Scientist: A phenylalanine, set among small and nonpolar loop residues, stands out at this site on cytochrome C from Idiomarina.

The target sequence is: MNIQSTLKIAVVAASAFAFFFAQPAEAADGKNAYKKYCQACHQPAGKGLAGVFPPLADNPNIKDKPDYIAQTIVKGKSGAVTVNGTTYNGSMPPMAYLKDTDIAAIVNYVNTELANGSSTIQADAVAGSR

The starting design, a 70-residue minibinder, is: SELERFARIYDRARRRGLTSAPARNFIRLFRLLRKMERDGLFDEVSPAAMIAAFSAGRRLGRQVRRELAQ

Structure prediction before any mutation:
């Protein structure tokens, strides 16, 4: 038994343990924040209401644009937008009162779980969208 | 209550078998709002989002009532 082998095993175990705890908690927060702040309009699974509330699911206008999603949450959005051939001409209320951590979690949930993107942001990136 | 007004429009739309886009959107939105009420979620969610959802419900409800009048 030597100290290098013991130290390598401990480092690998600690990294795996930290990886498990960090990832599940962040994903759960994004889904729950979506239910609280977004779902009444954008509907379960981000399906929207055709002609009324734009879908977030399979939406190429937002896919892998986490800064755009964050800016839209903070500042709101109004005016005509077309998603997959359907035009929406409503108003999304600004939600600048949300914490940066909640906004980042929503952005990551919307992009990766609903829009089929892969980009993520951390909470410190949200400040640039304010 | 406003949800009770929506319920009456919903019942009429379902009895008439309406399938228009406004009717389908109203039915889907009403079912979500009713579920949120039953689950006690109205106090837990964003007031601004709820205002927007009920505003859409009123607009859709007017369209459905016009359709029912034909």

How do they meet?

Colleague: The structures are computed, and every verdict on binding comes from a predicted interface rather than a measurement. The binder's second and third helices face the target loop that includes Leu49 through Phe53, and they also reach the target's Ala40 and Pro93. The binder loop joining those helices lies against the target's Lys36 and Tyr37.

Scientist: With that design as the reference, what does Asn25Arg do? Asn25, in the second helix, hydrogen-bonds to the backbone of the target's Ala50.

Colleague: It is predicted to be neutral, so the reference stays. Arginine bonds to the backbone of the target's Gly51 instead and rests against Gly51 and Val52. One polar contact probably stands in for another.

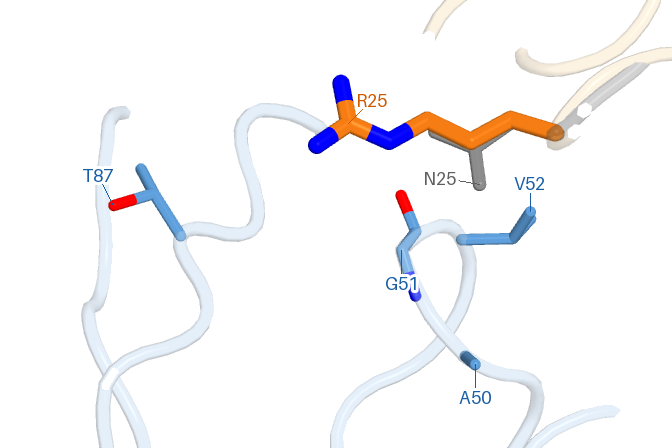
Asn25Arg near the target's Ala50, Gly51 and Val52, with the old side chain gray, the new one orange and target residues blue. Each close-up shows one of several predicted models, with close polar atoms joined by dashes; the description keeps to bonds found in a majority of the models.

Scientist: And Asn25Ile, replacing that same partner of the target's Ala50?

Colleague: That is a large predicted loss, and the model finds no reliable binding arrangement. Isoleucine's side chain cannot hydrogen-bond, which may leave the target's loop backbone unsatisfied.

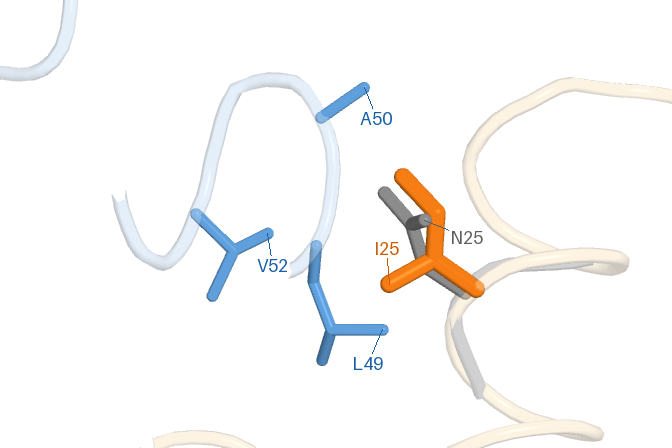
Asn25Ile, overlaid on the earlier pose beside the target's Leu49, Ala50 and Val52.

Scientist: In the third helix, Ala49 only grazes the target's Tyr37, Ala40, Cys41 and Met95. What about Ala49Trp?

Colleague: Predicted affinity decreases. Tryptophan hydrogen-bonds to the target's Tyr37 backbone and contacts Tyr37, Cys38, Cys41, His42, Met92 and Met95. However, the binder's Ser46 loses its backbone bond to the target's Lys36, and its Ala56 leaves the target's Phe53. The bulky ring seems to gain contacts by displacing others.

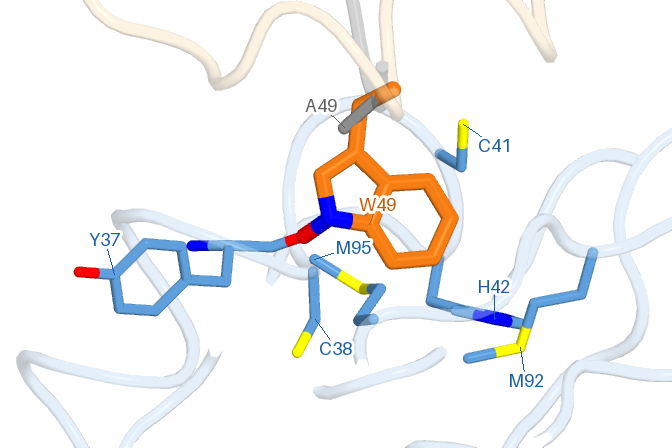
Ala49Trp among the target's Tyr37, Cys38, Cys41, His42, Met92 and Met95.

Scientist: Arg28, in the second helix, lies against the target's Leu49. How does Arg28Met fare?

Colleague: The mutant is far less likely to bind, by the model, and cannot be placed with confidence. Methionine is also long and flexible, so the missing charged, hydrogen-bonding tip is the likely cause.

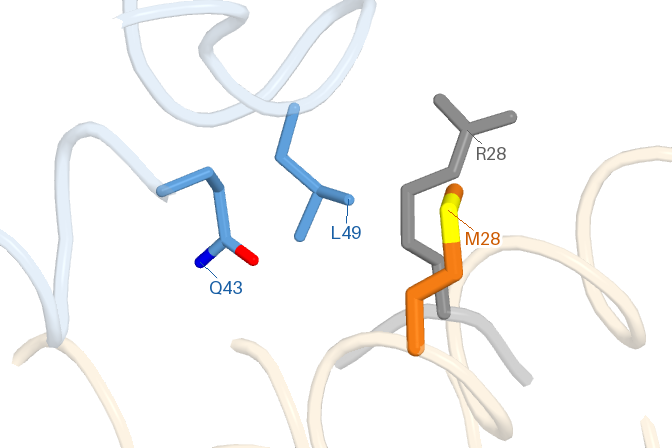
Arg28Met beside the target's Gln43 and Leu49.

Scientist: What of Gly40Ala? That second-helix glycine has no consistent contact with the target.

Colleague: It is predicted to be beneficial, and this mutant becomes the reference. Alanine makes no lasting contact either, so contacts do not explain the gain. It favors helices more than glycine does and may steady the binder's fold.

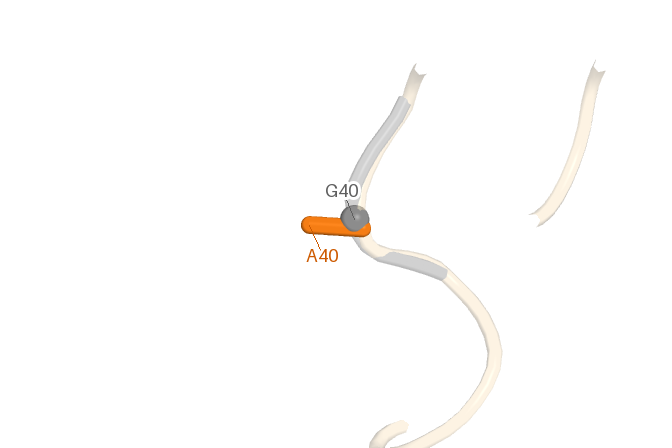
Gly40Ala, with no target residue close enough to be drawn.

Scientist: In this reference, Arg28 touches the target's Leu49 and Ala50 and hydrogen-bonds to the Ala50 backbone. What happens with Arg28Ala?

Colleague: Predicted affinity decreases sharply. Alanine still touches Leu49, and the binder's Ala48 picks up the target's Met95, but the hydrogen bond is gone. Nonpolar contact alone appears insufficient here.

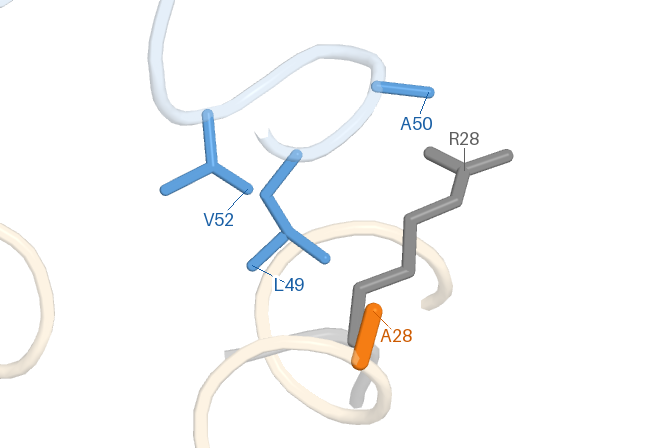
Arg28Ala near the target's Leu49, Ala50 and Val52.

Scientist: Glu37, in the same helix, has no regular partner on the target. What does Glu37Val do?

Colleague: It gives a large predicted gain and joins Gly40Ala in the reference. Valine has no regular partner either, but contacts shift elsewhere. The binder's Leu32, Ala48 and Ile51 gain the target's Phe53, Met95 and Pro93, respectively, while its Asn25, Leu29 and Leu32 lose the target's Val52, Leu49 and Gln43. The effect looks indirect, perhaps a change in how the helices settle on the site.

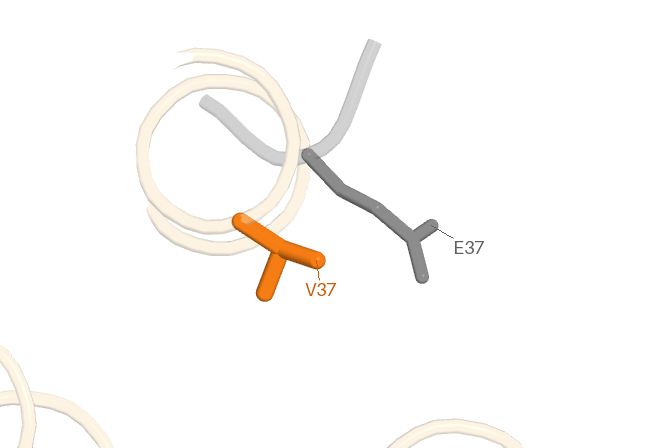
Glu37Val, with no target residue near enough to be shown.

Scientist: The binder's Asn25 now rests on the target's Gly51. How does Asn25Arg behave in this background?

Colleague: Here it is predicted to be deleterious. Arginine touches the target's Gly51 and Val52 without the backbone hydrogen bond it makes in the starting background. That may be why the same substitution is tolerated in one design and costly in another.

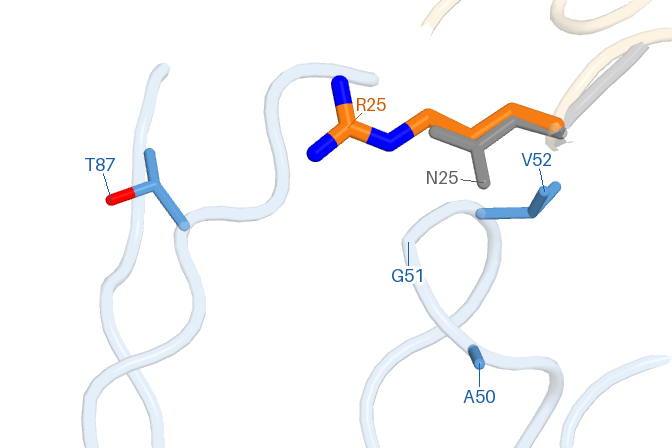
Asn25Arg beside the target's Ala50, Gly51, Val52 and Thr87.

Scientist: Leu29, in the second helix, sits against the target's Val52 and Phe53. What about Leu29Phe?

Colleague: The predicted loss is large. The new ring keeps Val52 but loses Phe53, although the binder's Val45 and Ala48 gain the target's Ala40 and Tyr97, respectively. Leucine's shape probably fits this spot better than a broad, flat ring does.

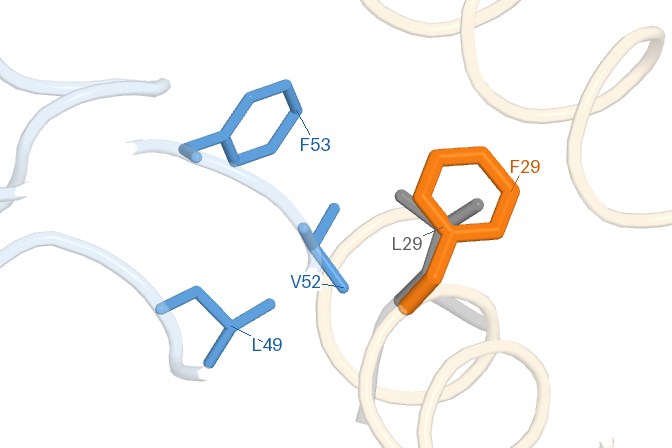
Leu29Phe with the target's Leu49, Val52 and Phe53.

Scientist: Ala56 meets the target's Phe53 from the third helix. What does Ala56Leu change?

Colleague: Predicted affinity is about the same, and the reference keeps alanine. Leucine reaches the target's Val52 and Gly90 as well as Phe53. The binder's Asn25 and Val45 gain the target's Val52 and Ala40, but its Ile51 loses the target's Pro93, so the changes may cancel.

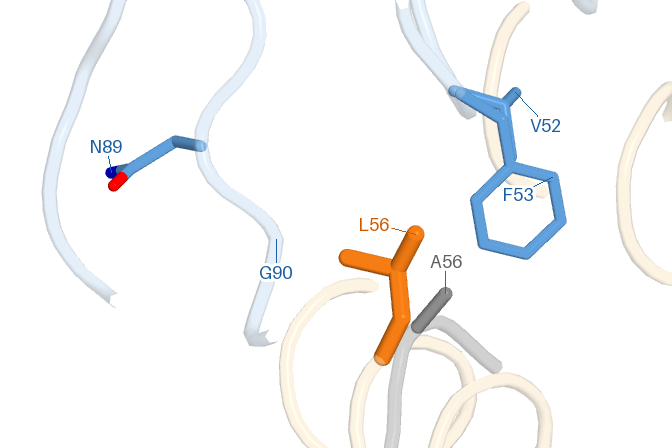
Ala56Leu near the target's Val52, Phe53, Asn89 and Gly90.

Scientist: And Asn25Leu, where asparagine touches the target's Gly51?

Colleague: It is predicted to be strongly deleterious, with no dependable placement on the target. Leucine is close to asparagine in size, so together with isoleucine it suggests that this position needs polarity.

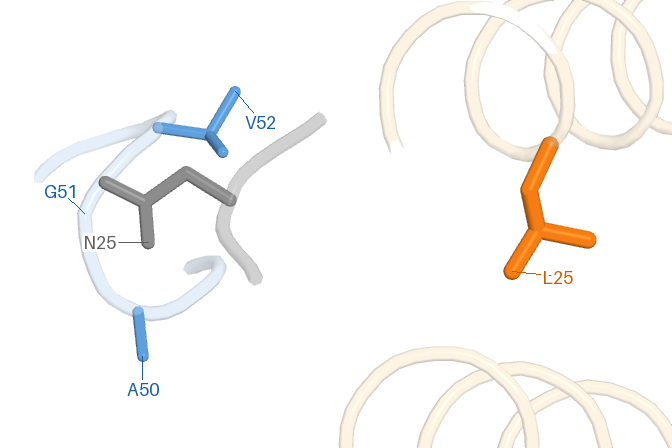
Asn25Leu, overlaid on the earlier pose beside the target's Ala50, Gly51 and Val52.

Scientist: The binder's Ala49 now just brushes the target's Ala40 and Cys41. How does Ala49Val do?

Colleague: By the model, this mutant is much less likely to bind. Valine contacts the target's Tyr37, and the binder's Asn25 gains the target's Val52. Yet the binder's Ala48, Ile51 and Arg59 lose the target's Met95, Pro93 and Asn89, respectively. As with tryptophan, extra bulk here seems to unseat the third helix.

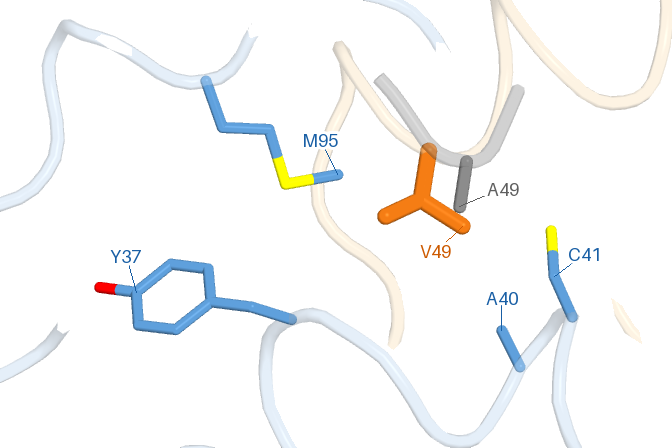
Ala49Val among the target's Tyr37, Ala40, Cys41 and Met95.

Scientist: Further along that helix, Leu60 makes only glancing contact with the target's Val52. What follows from Leu60Glu?

Colleague: Predicted affinity falls steeply, and no convincing complex emerges. So faint a contact hardly explains that. A charge may be unwelcome beside the nonpolar Val52, or leucine may support the binder's own fold.

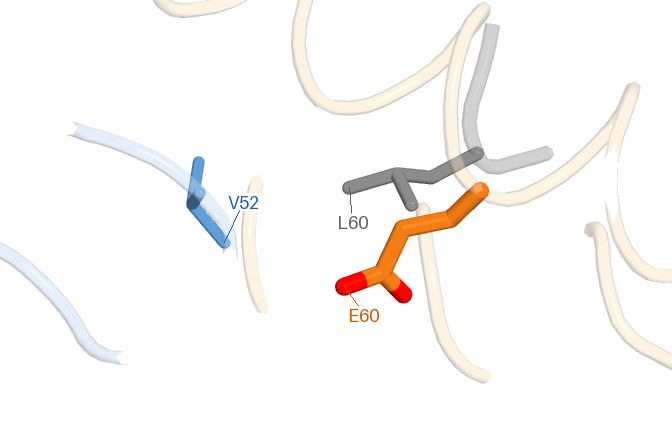
Leu60Glu, overlaid on the earlier pose beside the target's Val52.

Scientist: What about Ala56Ile, at the alanine touching the target's Phe53?

Colleague: That is a predicted loss. Isoleucine reaches the target's Val52, Phe53 and Gly90, as leucine does, and the binder's Val45 gains the target's Ala40. The contacts leave the loss unexplained, though branching next to the backbone may fit this helical position less well.

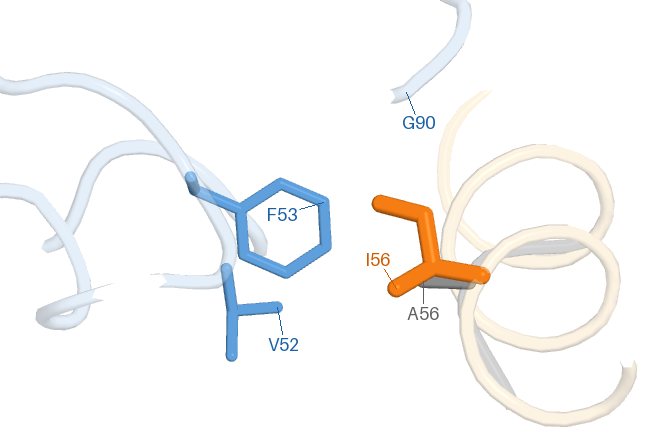
Ala56Ile with the target's Val52, Phe53 and Gly90.

Scientist: The binder's Arg28 still touches the target's Leu49 and Ala50 and bonds to the Ala50 backbone. What does Arg28Gly do?

Colleague: It brings a large predicted loss. Glycine scarcely reaches Leu49, although the binder's Leu29 now contacts it. Losing the hydrogen bond probably matters, and glycine may also loosen the helix.

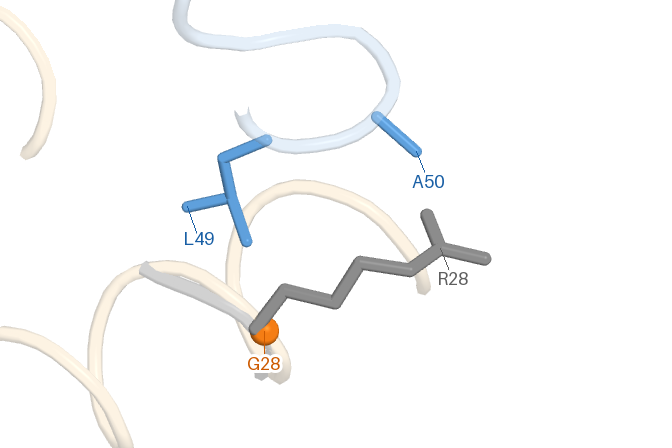
Arg28Gly beside the target's Leu49 and Ala50.

Scientist: And Arg28Glu, starting from those same contacts with the target's Leu49 and Ala50?

Colleague: It is predicted to be highly deleterious. Glutamate only skims Leu49. The binder's Leu29 takes over that target residue from its Leu32, and its Ile51 loses the target's Pro93. Like methionine, alanine and glycine, glutamate offers no side-chain hydrogen-bond donor, a plausible common cause.

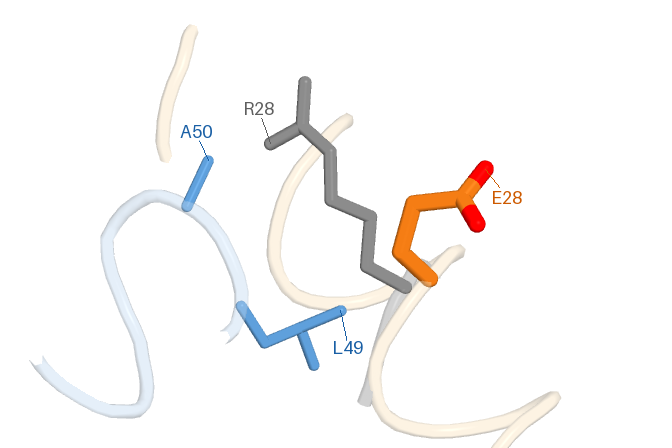
Arg28Glu near the target's Leu49 and Ala50.

Scientist: Which design is best overall?

Colleague: The one carrying Gly40Ala and Glu37Val. It shows a large predicted gain over the start, and its interface is modelled with confidence.

Its sequence is: SELERFARIYDRARRRGLTSAPARNFIRLFRLLRKMVRDALFDEVSPAAMIAAFSAGRRLGRQVRRELAQ

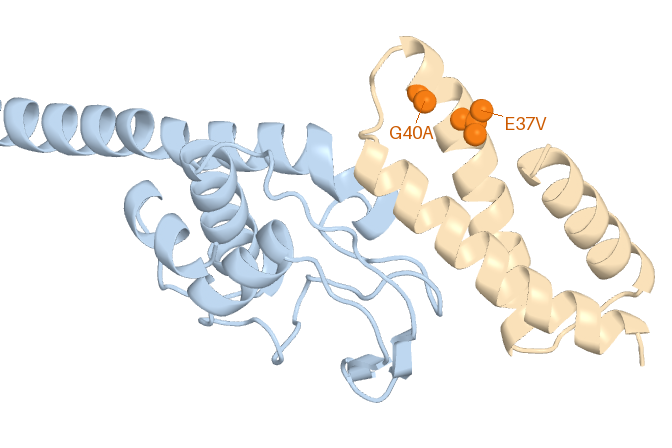
The whole final complex, with the target pale blue, the binder pale orange and the Glu37Val and Gly40Ala side chains as orange spheres.

Scientist: So what does this target want from a binder?

Colleague: The predictions favor nonpolar packing around the target's Leu49, Val52 and Phe53, supplied by the binder's Leu29, Leu32 and Ala56. Beside that patch they favor polar binder residues: Arg28 bonding to the target's Ala50 backbone, and Asn25 against the target's Gly51. The binder's Ala48, Ile51 and Ala52 cover the target's Pro93, its Ser46 meets the target's Tyr37, and its Arg59 bonds to the target's Asn89 backbone, though no mutant tests those positions.

Away from the interface, the predictions favor valine at binder position 37 and alanine at 40. At the interface, they favor keeping position 49 small, and avoiding nonpolar residues at 25, replacement of arginine at 28, phenylalanine at 29, isoleucine at 56 and glutamate at 60.